# Side-chain replacements in a minibinder against a YgjP-like metallopeptidase

The target was a bacterial YgjP-like metallopeptidase domain-containing protein, possibly a single domain of it. Its binding site spanned helices, strands and loops, and mixed aromatic and aliphatic side chains with charged ones.

Target sequence: MNEIPYEIVRSNRKTLALTIDSEAKLVVRAPMRLGEDVIRDFIKKKARWITDKQRQVSDYATKQSAFVLEDGENVLYFGKSYAVLRKAVQEVTTEGNFLLVPEDMTLEGFGKWMKAQGETVISERVDYYANLMGVKYASVKMSEAKRRWGSCGAGNTLNFAWRLVMCPQSVIDYVVVHELSHITYKDHSSKFWTRVATVMPSYKEAQDWLRLNRKLMEVI

The binder had 63 residues and presented two helices and a C-terminal tail to this site.

Starting binder sequence: MKVEAKNQEESAIIVKALEARIKYLRRKLRASKSDAEMMRTYKDINESKDLIMQALTTNQVEA

The two are predicted to dock like this:
Amino acid sequence: MNEIPYEIVRSNRKTLALTIDSEAKLVVRAPMRLGEDVIRDFIKKKARWITDKQRQVSDYATKQSAFVLEDGENVLYFGKSYAVLRKAVQEVTTEGNFLLVPEDMTLEGFGKWMKAQGETVISERVDYYANLMGVKYASVKMSEAKRRWGSCGAGNTLNFAWRLVMCPQSVIDYVVVHELSHITYKDHSSKFWTRVATVMPSYKEAQDWLRLNRKLMEVI
Amino acid sequence: MKVEAKNQEESAIIVKALEARIKYLRRKLRASKSDAEMMRTYKDINESKDLIMQALTTNQVEA
């Protein structure tokens, strides 16, 4: 077995302690002057405990990161985190901090609803910015991508990840403007970015939002 | 609120109890009629999830 990675946190303690943090990382709390060879020997002695605990924490974290359509579970929608709540409603609707879903809705049905919302909003924003920017596009399609927000393909076919519906409108608009700019500039040259910045001077804020929230958008 | 577990067996018992509490709280949330009660119950669910992580991570071995 290869050595288990660890971080050492030294303090004025008298004992050596092994802990597993919420990211399943081994954290060693050690006296200031305890030799690292002693630490490694103890880690080897407790290897079974360490690996069992790492798996327990990782399994729980994985379960919590997977979206389930249960009362009180969080979902991003237009940049706001809502708690899902099953109620006697005919269609998904918002009420305060809650996203009310029909009692019999399946996860698959909820995913279809989210995709439909994304398609509606993205199509509207594409029309708006295409007219504003003076460009023409062939079609707008939704994709299932989790890591690529959009593309401009051959014949100016625009593709957008439906998961963009989780973003604030300003972030959706950035991705729309980005792909519409590819109608004129096929690469990410300075001319491309000048075009984007002309339409959306604050586009870097949208880039930051996507970078910070990518993981939350991947859970469905 | 804080939760500590002496060993892995105790950790498992605590996790099971908190998972049962979360199931109860989800039913309570669905039955809630006021925004204030819904928000309190929602916070209790999240606290219970945090307590599960505590039960998994406060366990340690010393020399």

All structures, and the effect of every replacement, were inferred from computational predictions rather than measured. Each variant was built on and compared with the template, meaning the best design up to that point.

## V61R

Replacing Val61 in the binder's tail with arginine was predicted to diminish binding. Valine had nestled among target Leu18, Phe42, Lys46 and Trp49. Arginine kept the backbone hydrogen bond to Leu18 but lost the packing against Leu18 and Phe42, and brought its positive charge near Lys46. Poorer nonpolar contact and repulsion probably both contributed, and Val61 was retained.

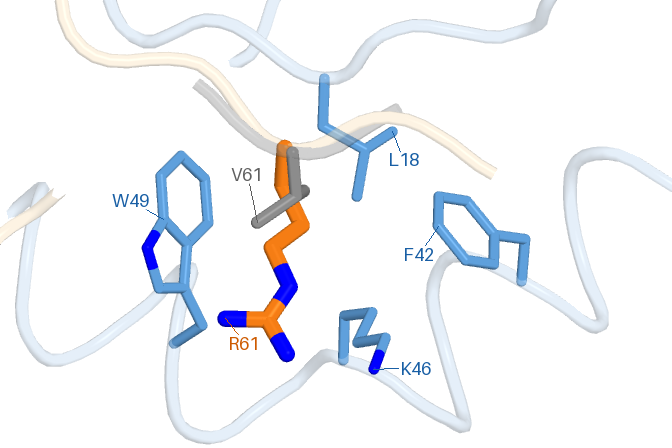
V61R is shown with target Leu18, Phe42, Lys46 and Trp49, with the old side chain gray, the new one orange and target residues blue. Only one of the repeated predictions is pictured each time, with dashes for its possible hydrogen bonds; the description keeps to bonds found in a majority of the models.

## V61I

With isoleucine at the same position, computed binding stayed about level. The backbone bond survived, as did contact with target Leu18, Lys46 and Trp49, although Phe42 was no longer engaged. The patch apparently tolerated another branched hydrocarbon better than a charge. The template was unchanged.

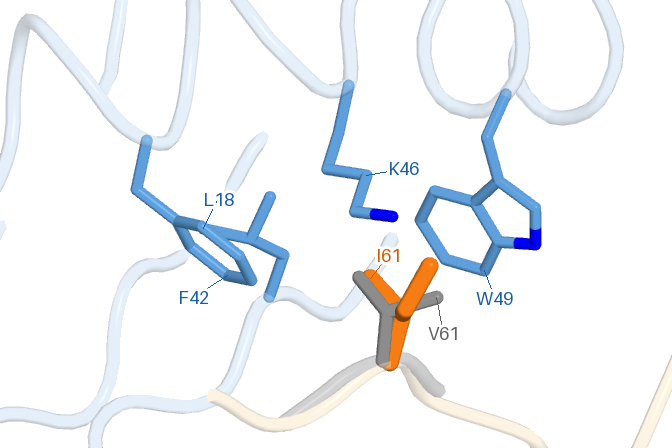
V61I is shown with target Leu18, Phe42, Lys46 and Trp49.

## M39E and K49R

The paired replacements M39E and K49R, in the binder's second helix, were computed to be unfavorable. Glu39 stayed against target Phe98, as methionine had, and added a hydrogen bond to Asn97. Arg49 preserved lysine's salt bridge to target Glu73 and bonded to the Gly72 backbone, but its own backbone bond to Tyr60 disappeared. The decline could not be assigned to either replacement alone, and both were dropped.

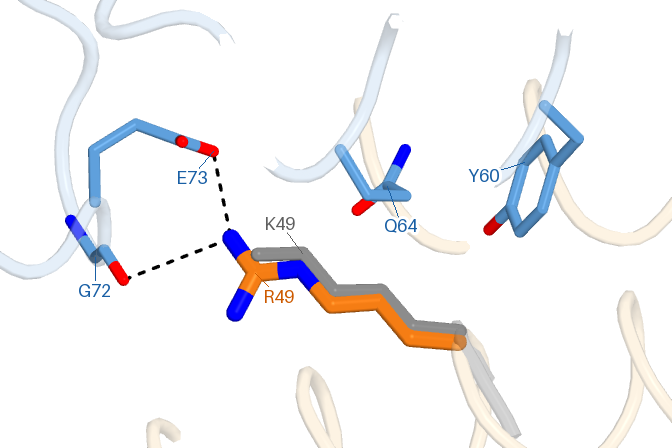
K49R is shown with target Tyr60, Gln64, Gly72 and Glu73.

## Q8Y

Computed binding went down when Gln8, in the binder's first helix, became tyrosine. A hydrogen bond to target Gln56 gave way to simple packing, and binder Met53 lost contact with target Val57. The bulky ring may have been a poor substitute for a flexible polar group, and it was not adopted.

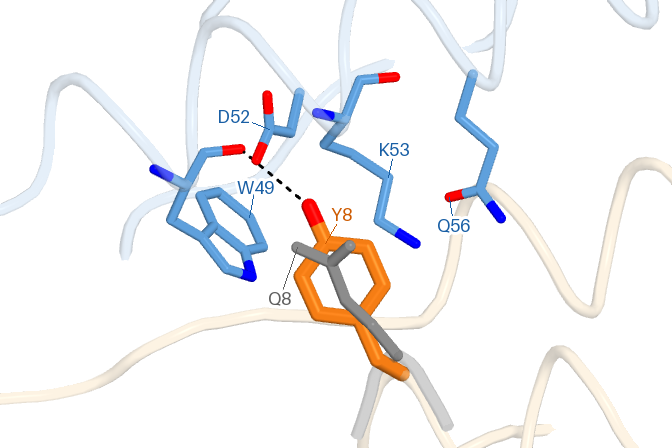
Q8Y is shown with target Trp49, Asp52, Lys53 and Gln56.

## S32A

Alanine in place of Ser32, in the loop between the binder's helices, made little difference to predicted binding. Both residues hydrogen-bonded to target Lys87 through their backbone, which suggested that the serine hydroxyl was dispensable. The template kept serine.

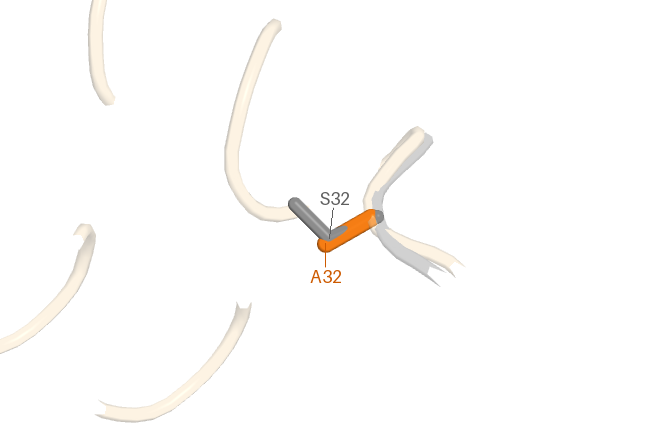
S32A is shown with no target residue near enough to be drawn.

## N59Q and Q60K

A variant carrying N59Q and Q60K in the tail was, by the model, about as likely to bind as the template. Asn59 had hydrogen-bonded to target Trp49 and rested against Lys53, whereas Gln59 bonded to Lys53. Lys60 gave up glutamine's contact with target Thr19 and approached the like-charged Arg13. New contacts from the binder's second helix may have offset these costs. Neither replacement was carried forward.

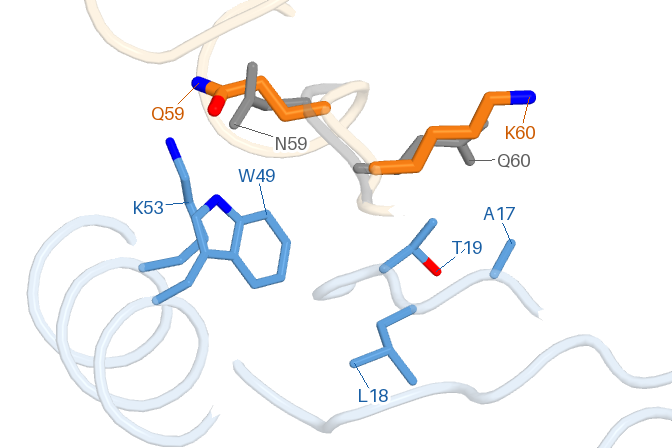
N59Q and Q60K are shown with target Ala17, Leu18, Thr19, Trp49 and Lys53.

## M53S

Shortening Met53 in the second helix to serine made the binder less likely to bind, by the model. Methionine had reached target Ser22, Val57 and Tyr60, while serine only grazed Ser22 and Tyr60. A small polar side chain probably left this largely nonpolar space underfilled. Met53 remained.

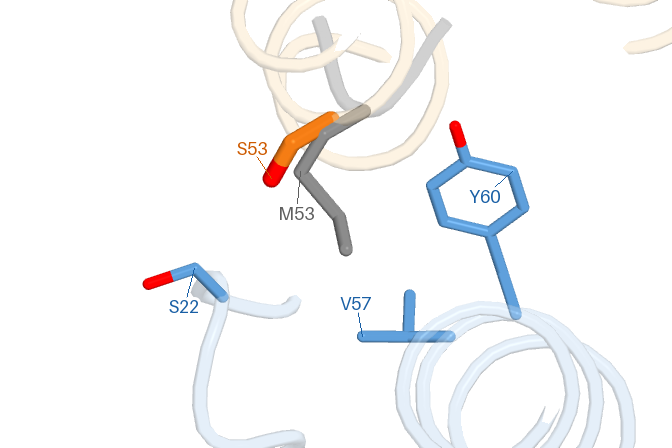
M53S is shown with target Ser22, Val57 and Tyr60.

## I52M

At the neighboring binder position, I52M was predicted to diminish binding. Both side chains lay against target Tyr60. Elsewhere, binder Leu56 lost its backbone bond to target Lys53, while binder Lys49 and Thr57 gained contacts. These mixed changes did not clearly explain the result, and isoleucine stayed.

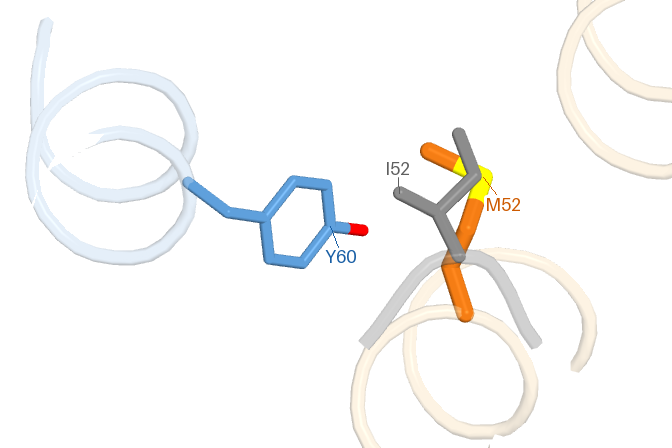
I52M is shown with target Tyr60.

## A63V

Computed binding was essentially unchanged by A63V at the binder's C terminus. Valine preserved alanine's backbone bond to target Leu16 and its contact with Phe42, and added packing against Leu16, while binder Asn59 lost its bond to target Trp49. The extra bulk seemed to be tolerated without net benefit, and Ala63 was kept.

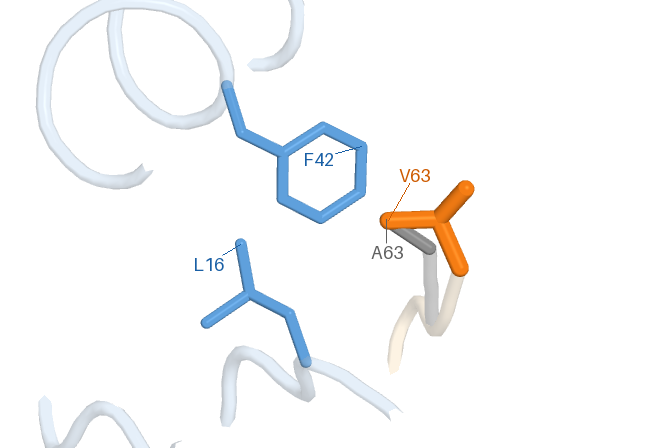
A63V is shown with target Leu16 and Phe42.

## R26Y

Replacing Arg26 in the binder's first helix with tyrosine sent computed binding sharply down. Arginine had lain against target Glu70, Asp71 and Glu73, forming a salt bridge with Glu73 and a hydrogen bond to the Asp71 backbone. The variant could not be placed reliably on the target, so its contacts were unknown. Losing a positive charge beside this acidic cluster was the likely cause, and Arg26 was retained.

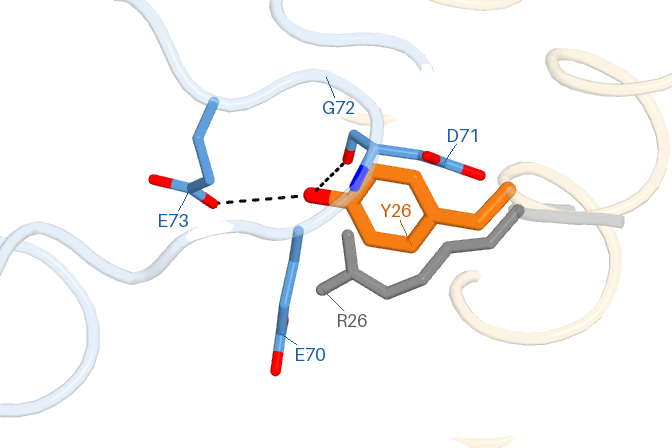
R26Y is shown with target Glu70, Asp71, Gly72 and Glu73.

## R30F and N59W

Together, R30F in the first helix and N59W in the tail were computed to be strongly unfavorable. Binder Arg30 had formed a salt bridge with target Asp71, and binder Asn59 a hydrogen bond with target Trp49. No trustworthy arrangement emerged for the variant, and the effects of the two aromatic residues could not be separated. Both were discarded.

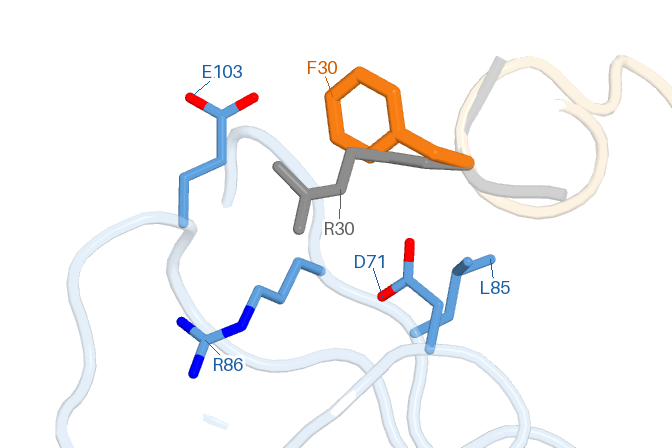
R30F is shown with target Asp71, Leu85, Arg86 and Glu103.

## R30E

Reversing the charge at binder position 30 with R30E was predicted to diminish binding greatly, and again left the complex uncertain. Arginine had sat near target Arg86, so glutamate might have seemed a good match, but it also set a negative charge where the partner of target Asp71 had been. That salt bridge probably mattered more than any repulsion from Arg86. Arg30 stayed.

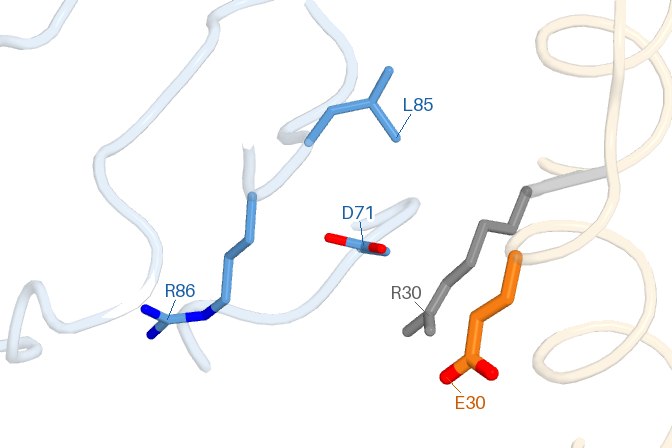
R30E is shown with target Asp71, Leu85 and Arg86.

## N59V

Computed binding went up when the binder's Asn59 became valine. The hydrogen bond to target Trp49 vanished, and valine merely brushed Leu18, Thr19, Trp49 and Lys53. Binder Thr57 and Ala63 gained packing with target Ser22 and Leu16, respectively, while binder Gln60 left target Thr19.

Valine's own contacts did not explain the gain. One possibility was that its beta-branched side chain favored an extended backbone, helping the tail lie along the target strand. This variant became the template.

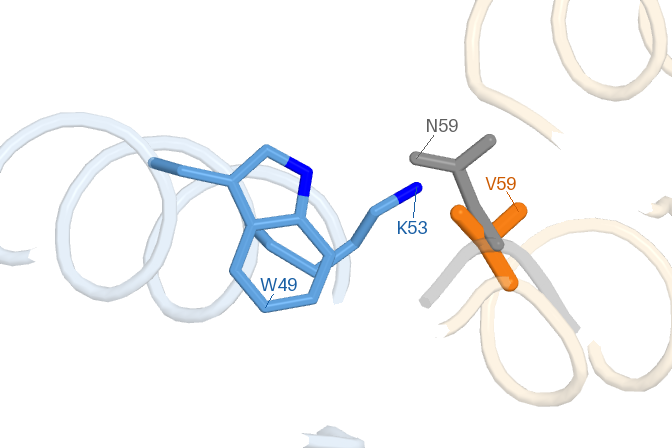
N59V is shown with target Trp49 and Lys53.

## Q8E

On the Val59 template, Q8E was predicted to boost binding. In this background, binder Gln8 had hydrogen-bonded to target Lys53. Glutamate formed a salt bridge with that lysine, and both leaned on and hydrogen-bonded to target Trp49. Unlike tyrosine, it kept glutamine's shape while adding a complementary charge, which plausibly explained the benefit. Glu8 joined Val59 in the template.

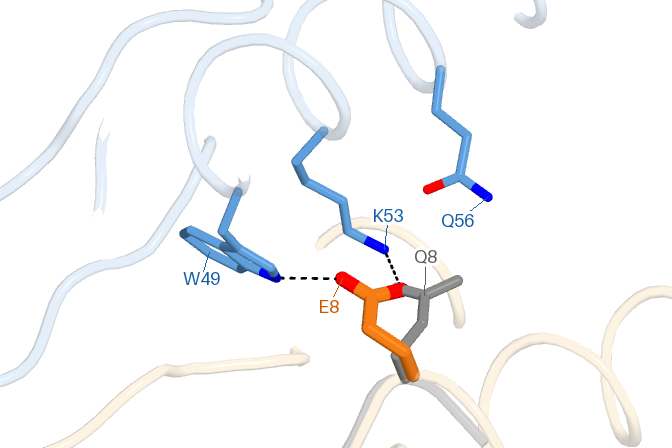
Q8E is shown with target Trp49, Lys53 and Gln56.

## M38G and Y42L

Adding M38G and Y42L in the binder's second helix was computed to be favorable. Met38 had touched target Leu85 and Phe98, whereas glycine scarcely reached Phe98. Leu42 kept tyrosine's contacts with target Gly72 and Ala83 but lost those with Asn74, including a hydrogen bond. Binder Arg26 also lost some packing, while binder Asp35 gained hydrogen bonds to target Asn97.

The smaller residues may have let the helix settle differently, although neither could be credited alone. Both were carried forward.

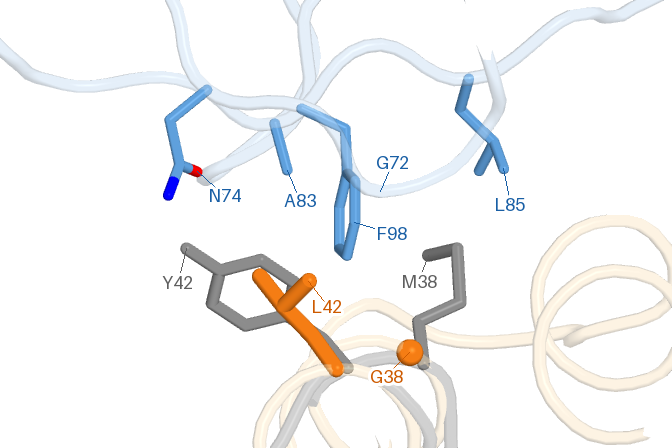
Y42L and M38G are shown with target Gly72, Asn74, Ala83, Leu85 and Phe98.

## The resulting design and its interface

The best design combined Q8E, M38G, Y42L and N59V. By the model, it was far more likely to bind than the starting design, and its interface was predicted with confidence.

Final binder sequence: MKVEAKNEEESAIIVKALEARIKYLRRKLRASKSDAEGMRTLKDINESKDLIMQALTTVQVEA

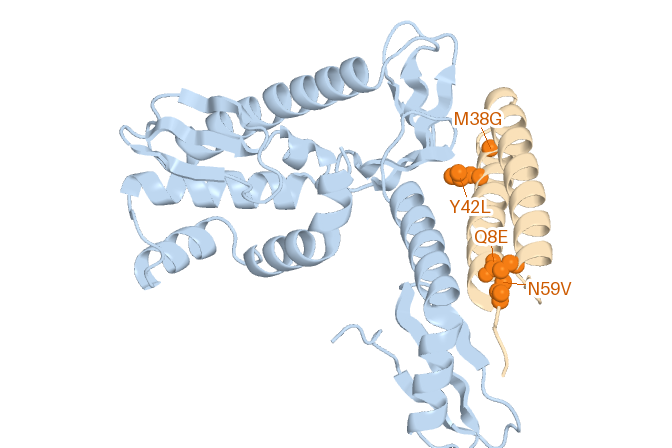
The whole final complex is shown with the target pale blue, the binder pale orange and side chains that differ from the start as orange spheres.

The predictions favored complementary charges: arginines at binder positions 26 and 30 facing the target's Glu70, Asp71 and Glu73, and glutamate at position 8 beside target Lys53 and Trp49. They also favored nonpolar packing, with binder Ile52 and Met53 around target Tyr60, and valine or isoleucine at position 61 against target Trp49. The tail, bonded through its backbone to target Leu16 and Leu18, did best with valine at 59 and accepted alanine or valine at 63. Binder Gly38 and Leu42 were favored as a pair.

The predictions argued most strongly against tyrosine at binder position 26, glutamate at 30, and Phe30 combined with Trp59. They also disfavored arginine at 61, serine at 53, methionine at 52, tyrosine at 8, and Glu39 paired with Arg49.